# Mutating a minibinder against a Photobacterium angustum fimbrial protein

The target was a fimbrial protein from Photobacterium angustum, or possibly one domain of it: MVILPCESVPVNENIDIGILKTGDFLNEKSFSPWKKLTLHLDRCPINNFIVRATFNSEQGIKAGDFKNTGTAKNLDIQIKNDDNDQLVDNGSYVDKKIKNNSVDYSLSVRAYSPSGNITKGTIQSTITVTYQYL

The starting design was a 76-residue minibinder: NSSVKYDPNGNTETLLIPKNGPIDYSWLKEVLKEAKKATKKEVRKMIRKVERLLKVDDDPELKRALRKLRKRLRAL

Backbone model:
């Protein structure tokens, strides 16, 4: 088996979650609208192999959420795989097949408050995506 | 055929950086405006929401809003 990685991989993807109002997050399980992003891997030498993207950060308040390291309290970051409309948990992965020498991960990101009552402050997070070729 | 052309410390990972500018309490102005038209029950609900925020953020803007909402409730 020959493992030849994709030669073009996104380095940094900044995601503006948009305008958030604490008044929209007063209740438990409140969330912002989803913001879409696509991770495009390119110049993948061989088609039909699987690429596993694994997502990791510090643990958020709710199990599986990604941590907000900004100053706003009671707020997590969530990621959804738009292909199957399922959350991608912290530490879990998304598998996709290389087609046309590329891979697209279609994702959405939102702010989520398990307890509600988010405070003023900032949102900041860093989520590391690592790639394995299967 | 098995050679890897990427730097093990680069181009093998992506950093996703969700962020936003500061979240503030500017929505409180609208809440106070709506409280002028609200029922007693609705004003109590507004008060409870502000009180919950004060438990996690001791902020003067929240305190000011709470005082105004309590004054409105007494007038109803």
């Amino acid at each position: 088996m020959v493992i030849l990685p994709c030669e073009s991989v996104p380095v940094n993807e900044n995601i503006d979650i948009g305008i958030l109002k604490t008044g929209d997050f007063l209740n438990e399980k409140s969330f912002s609208p989803w913001k879409k992003l696509t991770l495009h891997l390119d110049r993948c030498p061989i088609n039909n192999f699987i690429v596993r993207a694994t997502f990791n950060s510090e643990q958020g308040i709710k199990a599986g959420d990604f941590k907000n390291t900004g100053t706003a309290k009671n707020l997590d970051i969530q990621i959804k795989n738009d292909d199957n409309d399922q959350l991608v948990d912290n530490g879990s992965y998304v598998d996709k097949k290389i087609k046309n020498n590329s891979v697209d991960y279609s994702l959405s990101v939102r702010a989520y408050s398990p307890s509600g009552n988010i405070t003023k402050g900032t949102i900041q997070s860093t989520i590391t995506v690592t790639y394995q070729y299967l | 055929n098995s050679s890897v052309k990427y730097d093990p410390n680069g181009n093998t990972e992506t950093l996703l950086i969700p962020k936003n500018g500061p979240i503030d309490y500017s929505w409180l102005k609208e809440v106070l405006k709506e409280a002028k038209k609200a029922t007693k029950k609705e004003v109590r609900k507004m008060i409870r929401k502000v009180e919950r925020l004060l438990k996690v953020d001791d902020d003067p803007e929240l305190k000011r809003a709470l005082r105004k909402l309590r004054k409105r409730l007494r007038a109803l």

Every structure and every effect on binding described here came from computation, not experiment.

Round 1. With E13Q/L16R, predicted binding rose over the starting design. The binder's strand slid along the target by one residue, so Q13 replaced T14 as the backbone partner of target V129 and hydrogen-bonded to target P10 and Y131. L16 had lain against target L37, F55, I127 and V129, whereas R16 paired with the backbone of target E13 and I15 and hydrogen-bonded to target N12. A charged arginine would suit the old greasy site poorly, which may have encouraged the slide. This variant became the reference, the best design so far and the base for further mutations.

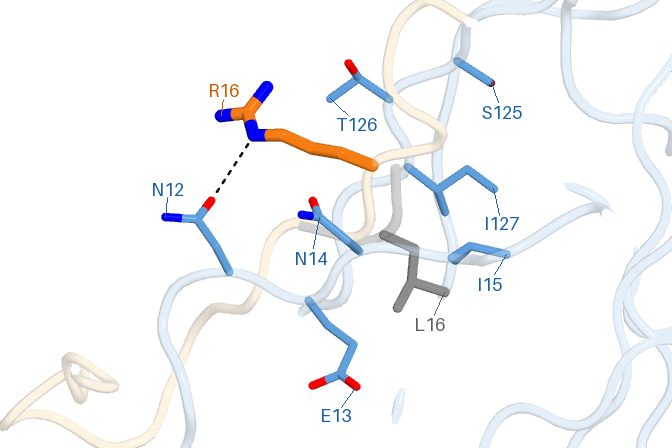
L16R near target N12, E13, I15 and I127, with the old side chain in gray, the new one in orange and target residues in blue. The close-ups each come from a single predicted structure, whose polar contacts are dashed; the description keeps to bonds found in a majority of the models.

Round 2. Modelled binding by the D57P/D59S variant trailed far behind the reference, and no reliable pose emerged. In the loop after the binder's second helix, D57 had rested on target T119 and D59 had formed a salt bridge with target K120. Losing that charge pair or stiffening the loop with proline could each have been costly.

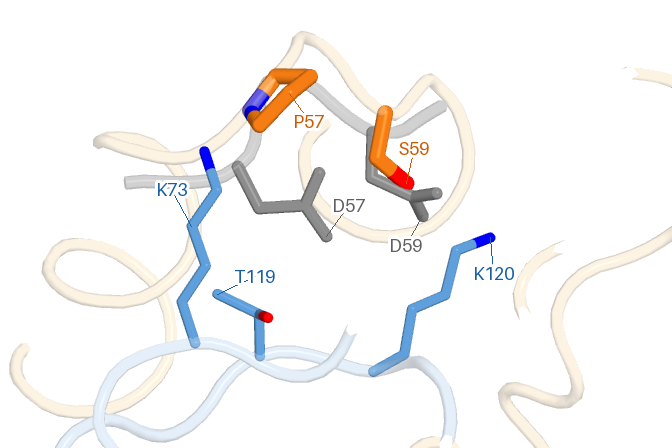
D57P/D59S, laid onto the earlier pose, near target K73, T119 and K120.

Round 3. The binder bearing L53I/D57E was predicted to engage the target more tightly than the reference. In the second helix, I53 kept leucine's contact with target N117 and also reached target T119. E57, a carbon longer than aspartate, added a hydrogen bond to that same threonine. A closer fit around T119 seemed a likely explanation, and both mutations were carried forward.

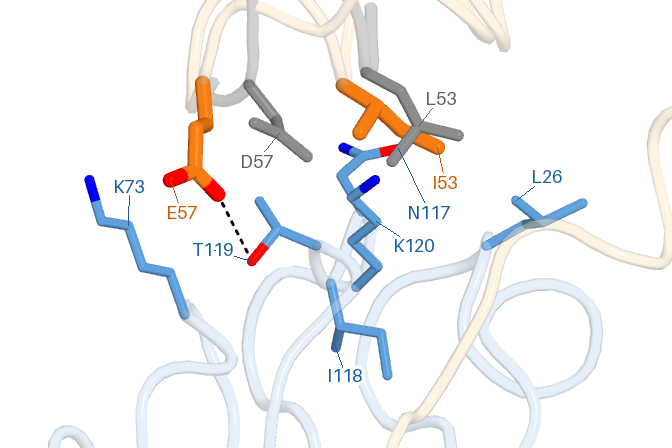
L53I/D57E beside target N117, T119 and K120.

Round 4. Q13A/I23T brought a large drop in modelled binding. Alanine kept the backbone pairing with target V129 but could not make glutamine's hydrogen bonds to target E13 and Y131. In the loop after the binder's strand, T23 gave up isoleucine's packing on target L20, K21 and T22. It touched target I118 and I123 and bonded to the nearby backbone instead, apparently too little compensation.

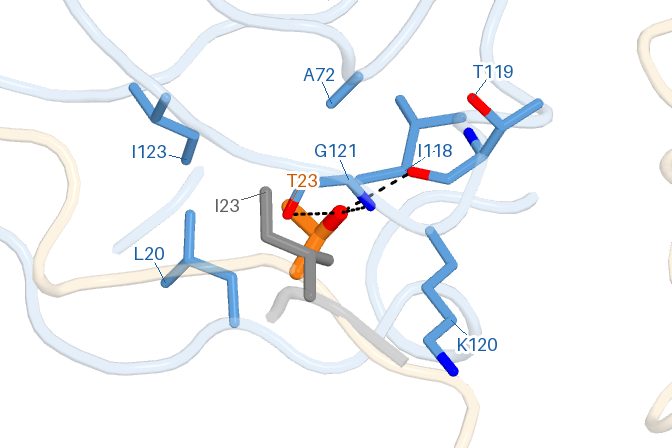
I23T among target L20, I118, T119, G121 and I123.

Round 5. Predicted binding by N11G/L15Y fell well short of the reference, with no dependable placement of the binder. N11 had paired with target Y131 just ahead of the binder's strand, and L15 had nestled among target I15, L39, I127 and V129. Tyrosine may have been too bulky for that hydrophobic groove, while glycine may have loosened the strand's entry.

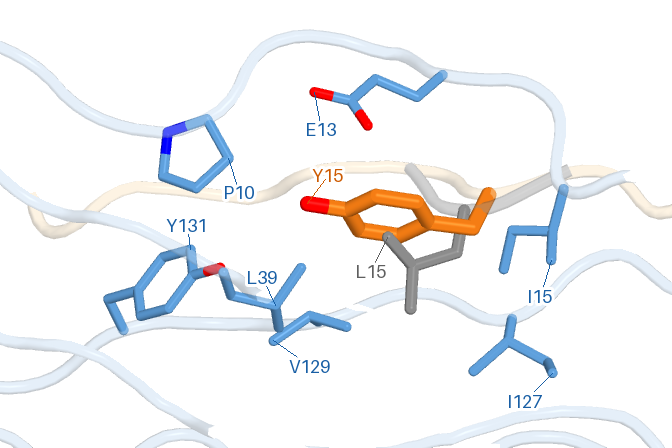
L15Y among target I15, L39, I127 and V129.

Round 6. The binder carrying R16Q/K19R was expected to hold the target much less tightly than the reference. Q16 preserved the backbone bonds to target E13 and I15. R19 still touched target T122 but lost lysine's contact with target Q124, as did binder I17. These small changes did not explain so large a loss.

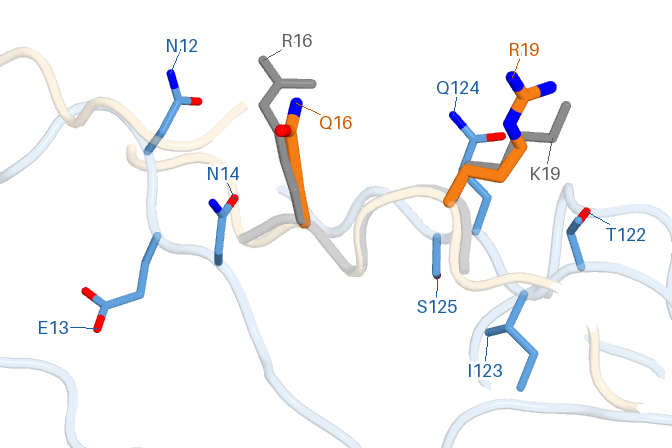
R16Q/K19R near target N12, E13, T122 and Q124.

Round 7. With N11P/S26A, computed binding dropped. P11 kept the backbone bond to target Y131 and added packing on target P10 and Y133, while A26 lost serine's faint touch on target K21. Further along, binder T14 lost its backbone bond to target V11, so the rigid proline may have disturbed the strand pairing.

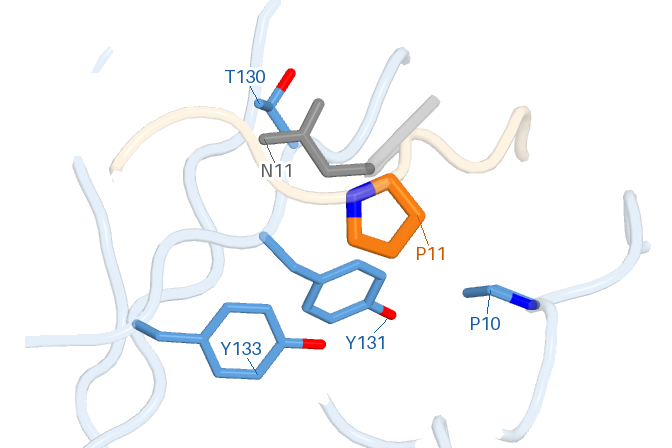
N11P beside target P10, Y131 and Y133.

Round 8. Modelled binding by R16L/D59S lagged far behind the reference, and the complex could not be placed with confidence. Leucine returned to a position that now paired with target E13 and I15, and serine again removed the charge facing target K120. Both D59S variants had fared badly, though each carried a second mutation.

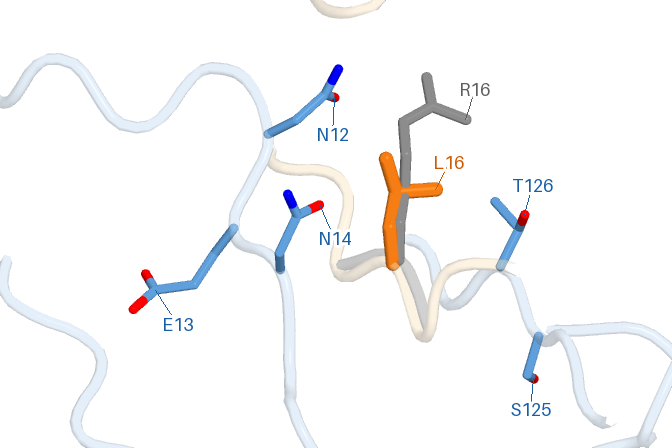
R16L near target N12, E13, N14 and T126.

Round 9. The binder bearing P18K/K19Q gripped the target more tightly than the reference, according to the model. P18 had only leaned on target N14, whereas K18 paired with the backbone of target I15 and I17. Proline lacks an amide hydrogen, so replacing it plausibly let the strand pairing extend. Q19 added packing on target L20 and I123 and a hydrogen bond to the I123 backbone, while binder I17 gained contact with target V109 and I127. This pair joined the reference.

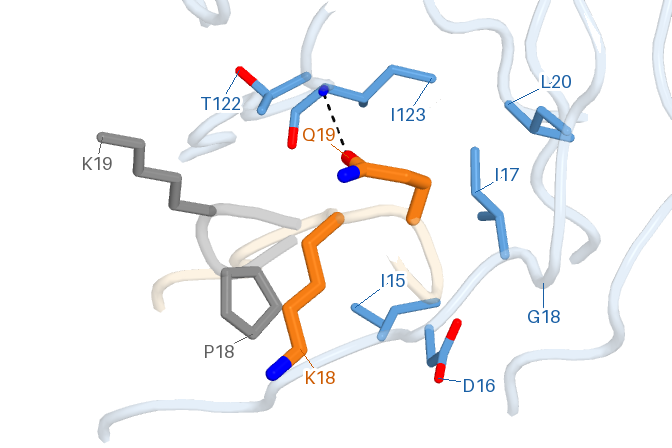
P18K/K19Q near target I15, I17, L20 and I123, with the old binder laid onto the new pose.

Round 10. Q13R/E57D sent predicted binding down sharply. R13 lay along target V9, P10 and V11, without glutamine's hydrogen bonds to target E13 and Y131. The shorter D57 still touched target T119 but no longer hydrogen-bonded to it. Polar contacts were thus lost at both ends of the interface, and either loss may have mattered.

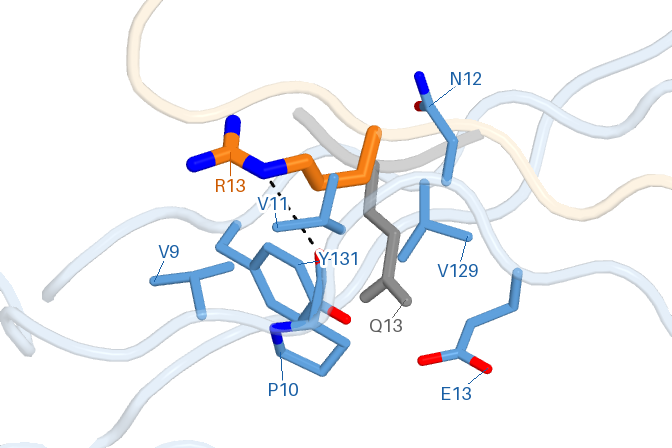
Q13R near target V9, P10, V11, E13 and Y131.

Round 11. Computed binding by Q13H/W27Y resembled that of the reference, which stayed in place. Histidine kept the hydrogen bond to target Y131 and added one to the backbone of target V9, making it a plausible stand-in for glutamine. In the first helix, Y27 still covered target T22 and G23 but lost tryptophan's hydrogen bond to T22 and its contact with target L26. Binder E57 also gained a salt bridge with target K73, so gains may have offset losses.

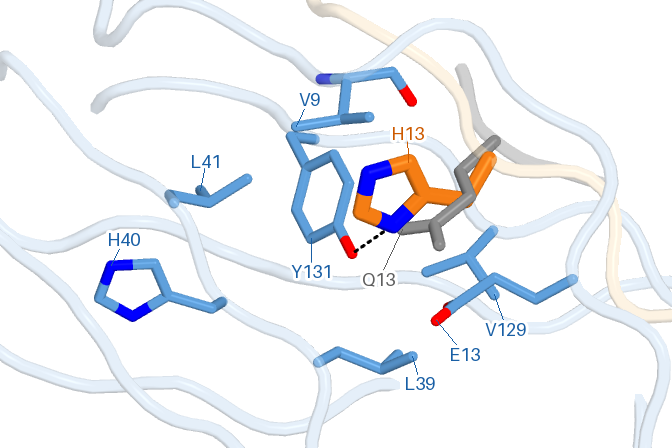
Q13H near target V9, E13, V129 and Y131.

Round 12. The binder with Q13W/L15R was predicted to bind far more weakly than the reference. W13 packed on target S8, L41 and Y131 but lacked glutamine's side-chain hydrogen bonds. R15 found a salt bridge with target E13, yet gave up leucine's packing on target I15 and V129. Putting a charge into this hydrophobic groove probably cost more than the bridge returned.

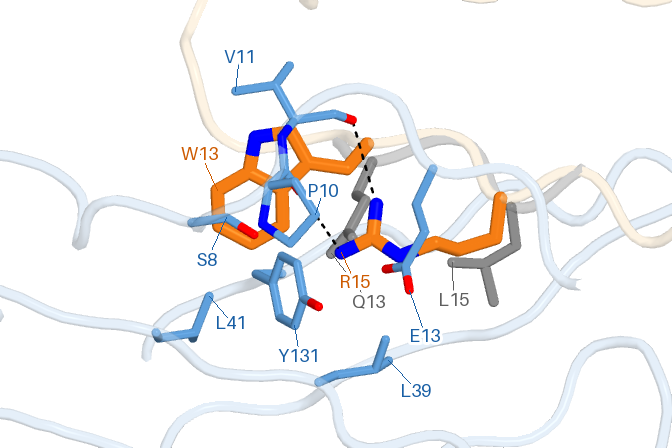
Q13W/L15R among target S8, E13, L39, L41 and Y131.

Round 13. With K18Q/E57D, modelled binding declined. Q18 made the same backbone bonds to target I15 and I17 as lysine had, while D57 again lost the hydrogen bond to target T119. The packing of binder I17 on target I17 and of binder N20 on target I19 also disappeared. The result fitted a preference for glutamate at 57 without isolating it.

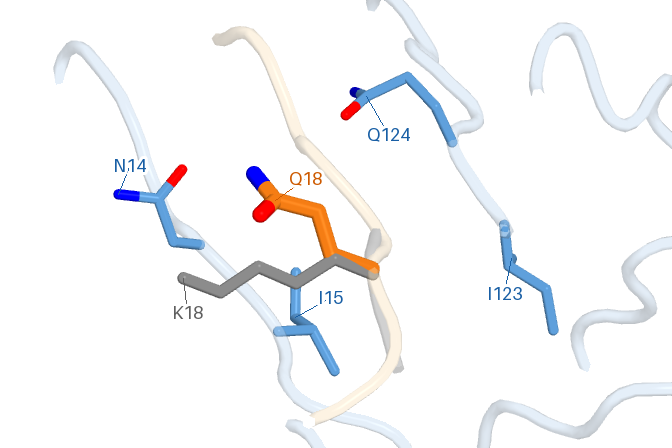
K18Q near target N14, I15, I123 and Q124.

Round 14. Predicted binding by R16K/D24Y was far below that of the reference. K16 retained both the positive charge and the backbone pairing with target E13 and I15, and Y24, like aspartate, bonded through its backbone to target T22. Binder I17 and N20 shed the same packing as in round 13, but the contacts left the size of the drop unexplained.

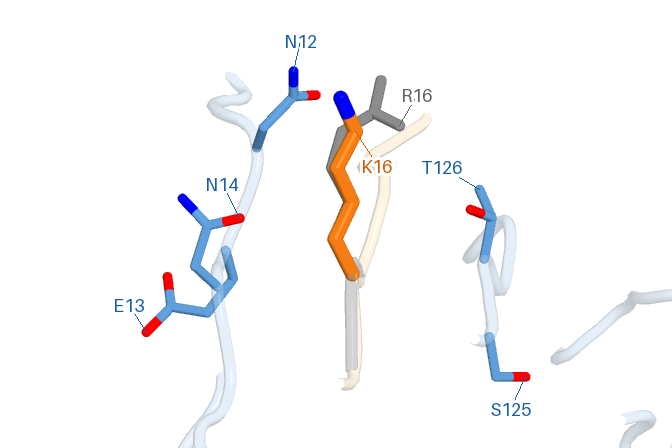
R16K near target N12, E13, N14 and T126.

Round 15. The binder bearing I17Y/P22S was expected to engage the target far less tightly than the reference, and it had no trustworthy pose. Binder I17 had filled a hydrophobic pocket formed by target I15, I17, I77, V109 and I127, whereas P22 had only grazed target G121. Crowding by tyrosine seemed the likelier cause, although serine could also have relaxed the loop.

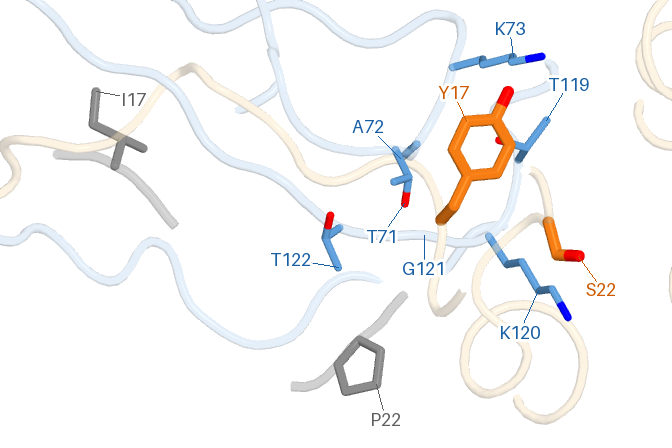
I17Y/P22S, laid onto the earlier pose, with target A72, K73, K120 and G121.

Round 16. P8E/I23L left predicted binding about level, and the reference was kept. P8 had only brushed target P5, and E8 found no lasting partner. L23 retained isoleucine's packing on target L20, K21, T22 and I123 and also reached target I118 and K120, suggesting that either side chain could fill this site. Binder E57 traded its hydrogen bond to target T119 for a salt bridge with target K73.

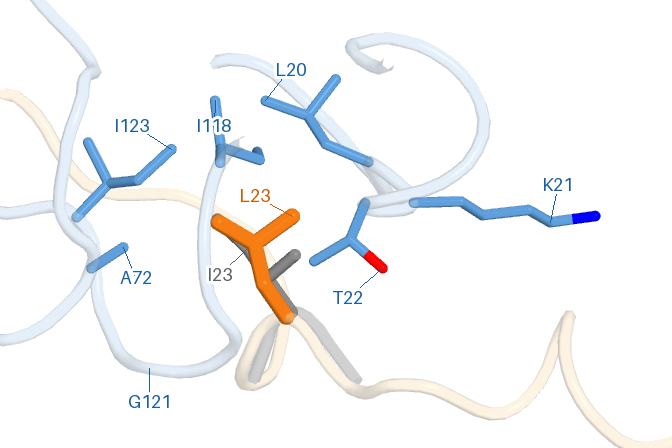
I23L among target L20, K21, T22, I118 and I123.

Round 17. Modelled binding by T14N/V56I trailed the reference. N14 kept the strand pairing and added hydrogen bonds to target N12 and T128, while I56 added target N117 to valine's contacts with target K73 and T119. These gains did not account for the decline, though asparagine generally suits a strand less well than threonine.

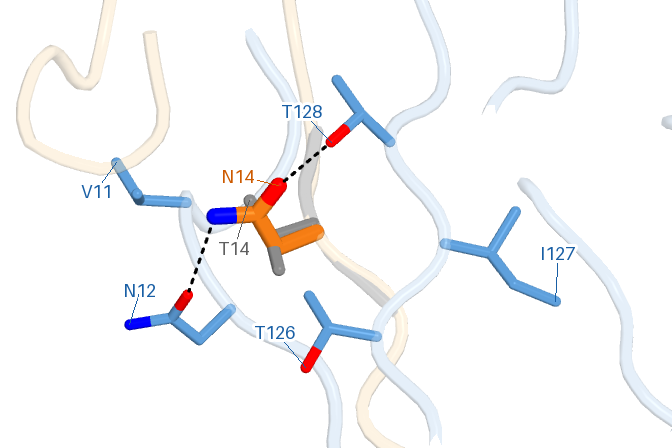
T14N near target V11, N12, T126 and T128.

Round 18. The binder carrying R16E/I23V held the target less tightly than the reference in the model. E16 kept its backbone pairing and added hydrogen bonds to target Q124 and T126, and the smaller V23 kept most of isoleucine's contacts. However, binder Q19 lost its packing on target T122 and its hydrogen bond to target I123, which may have outweighed the new bonds.

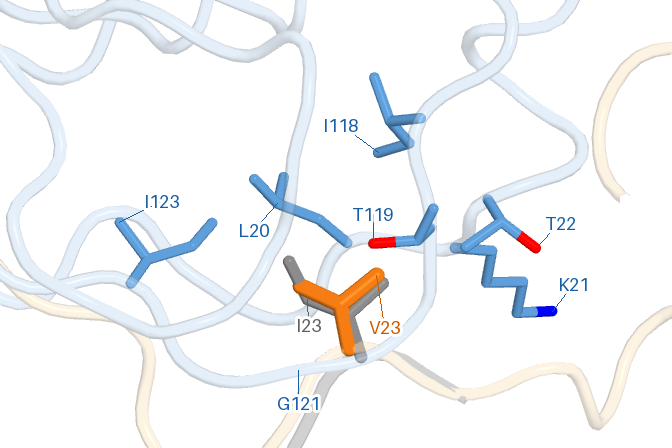
I23V among target L20, K21, T22, G121 and I123.

Round 19. With Y6L/K49H, computed binding fell steeply and no credible pose remained. Y6, in a loop near the binder's N-terminus, had packed on target E7, and K49, in the second helix, on target L26. Such modest contacts did not explain the loss, and an effect on the binder's own fold was possible.

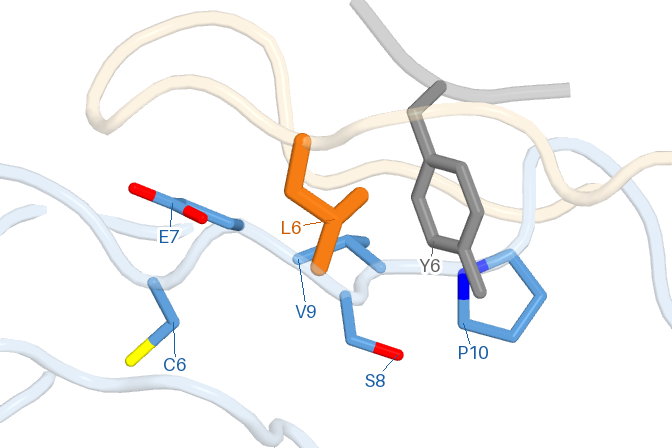
Y6L, laid onto the earlier pose, near target C6, E7, S8 and V9.

The best design overall came from round 9. It combined E13Q/L16R, P18K/K19Q and L53I/D57E, and its predicted binding was far better than that of the start, with a confidently modelled interface.

Its sequence was: NSSVKYDPNGNTQTLRIKQNGPIDYSWLKEVLKEAKKATKKEVRKMIRKVERILKVEDDPELKRALRKLRKRLRAL

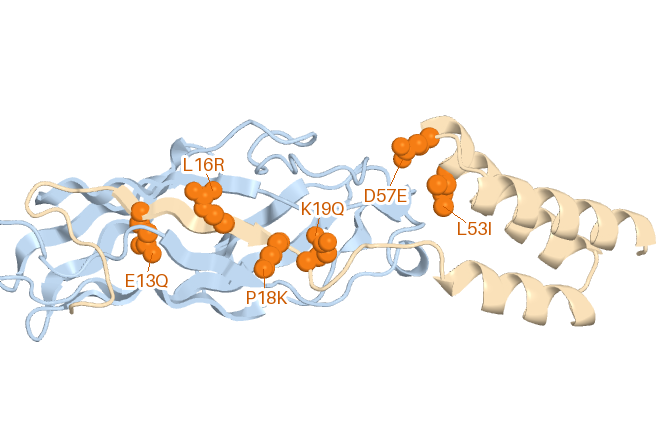
The final complex, with the target in pale blue, the binder in pale orange and the side chains that differ from the start as orange spheres.

Because mutations came in pairs, each single-position preference is an inference. Above all, the predictions favor a binder strand that pairs with the target on both sides, along target V11 to I17 and S125 to Y131. Binder L15 and I17 fill the groove between those segments and appear to need aliphatic side chains, so avoid tyrosine at either and a charge at 15. Position 13 seems to suit glutamine or histidine, which can hydrogen-bond to target Y131. Keep proline out of 18, where lysine paired with the target backbone, and keep Q19 against target I123. Every variant that replaced R16 fared worse, although the contacts did not reveal why.

Beyond the strand, the predictions favor isoleucine or leucine at binder position 23 against target L20 and I123, and an aromatic residue at 27 over target T22 and G23. They also favor I53 and E57 around target T119, with D59 facing target K120. Extra contacts alone were a poor guide, since several variants gained hydrogen bonds or packing and still lost predicted binding.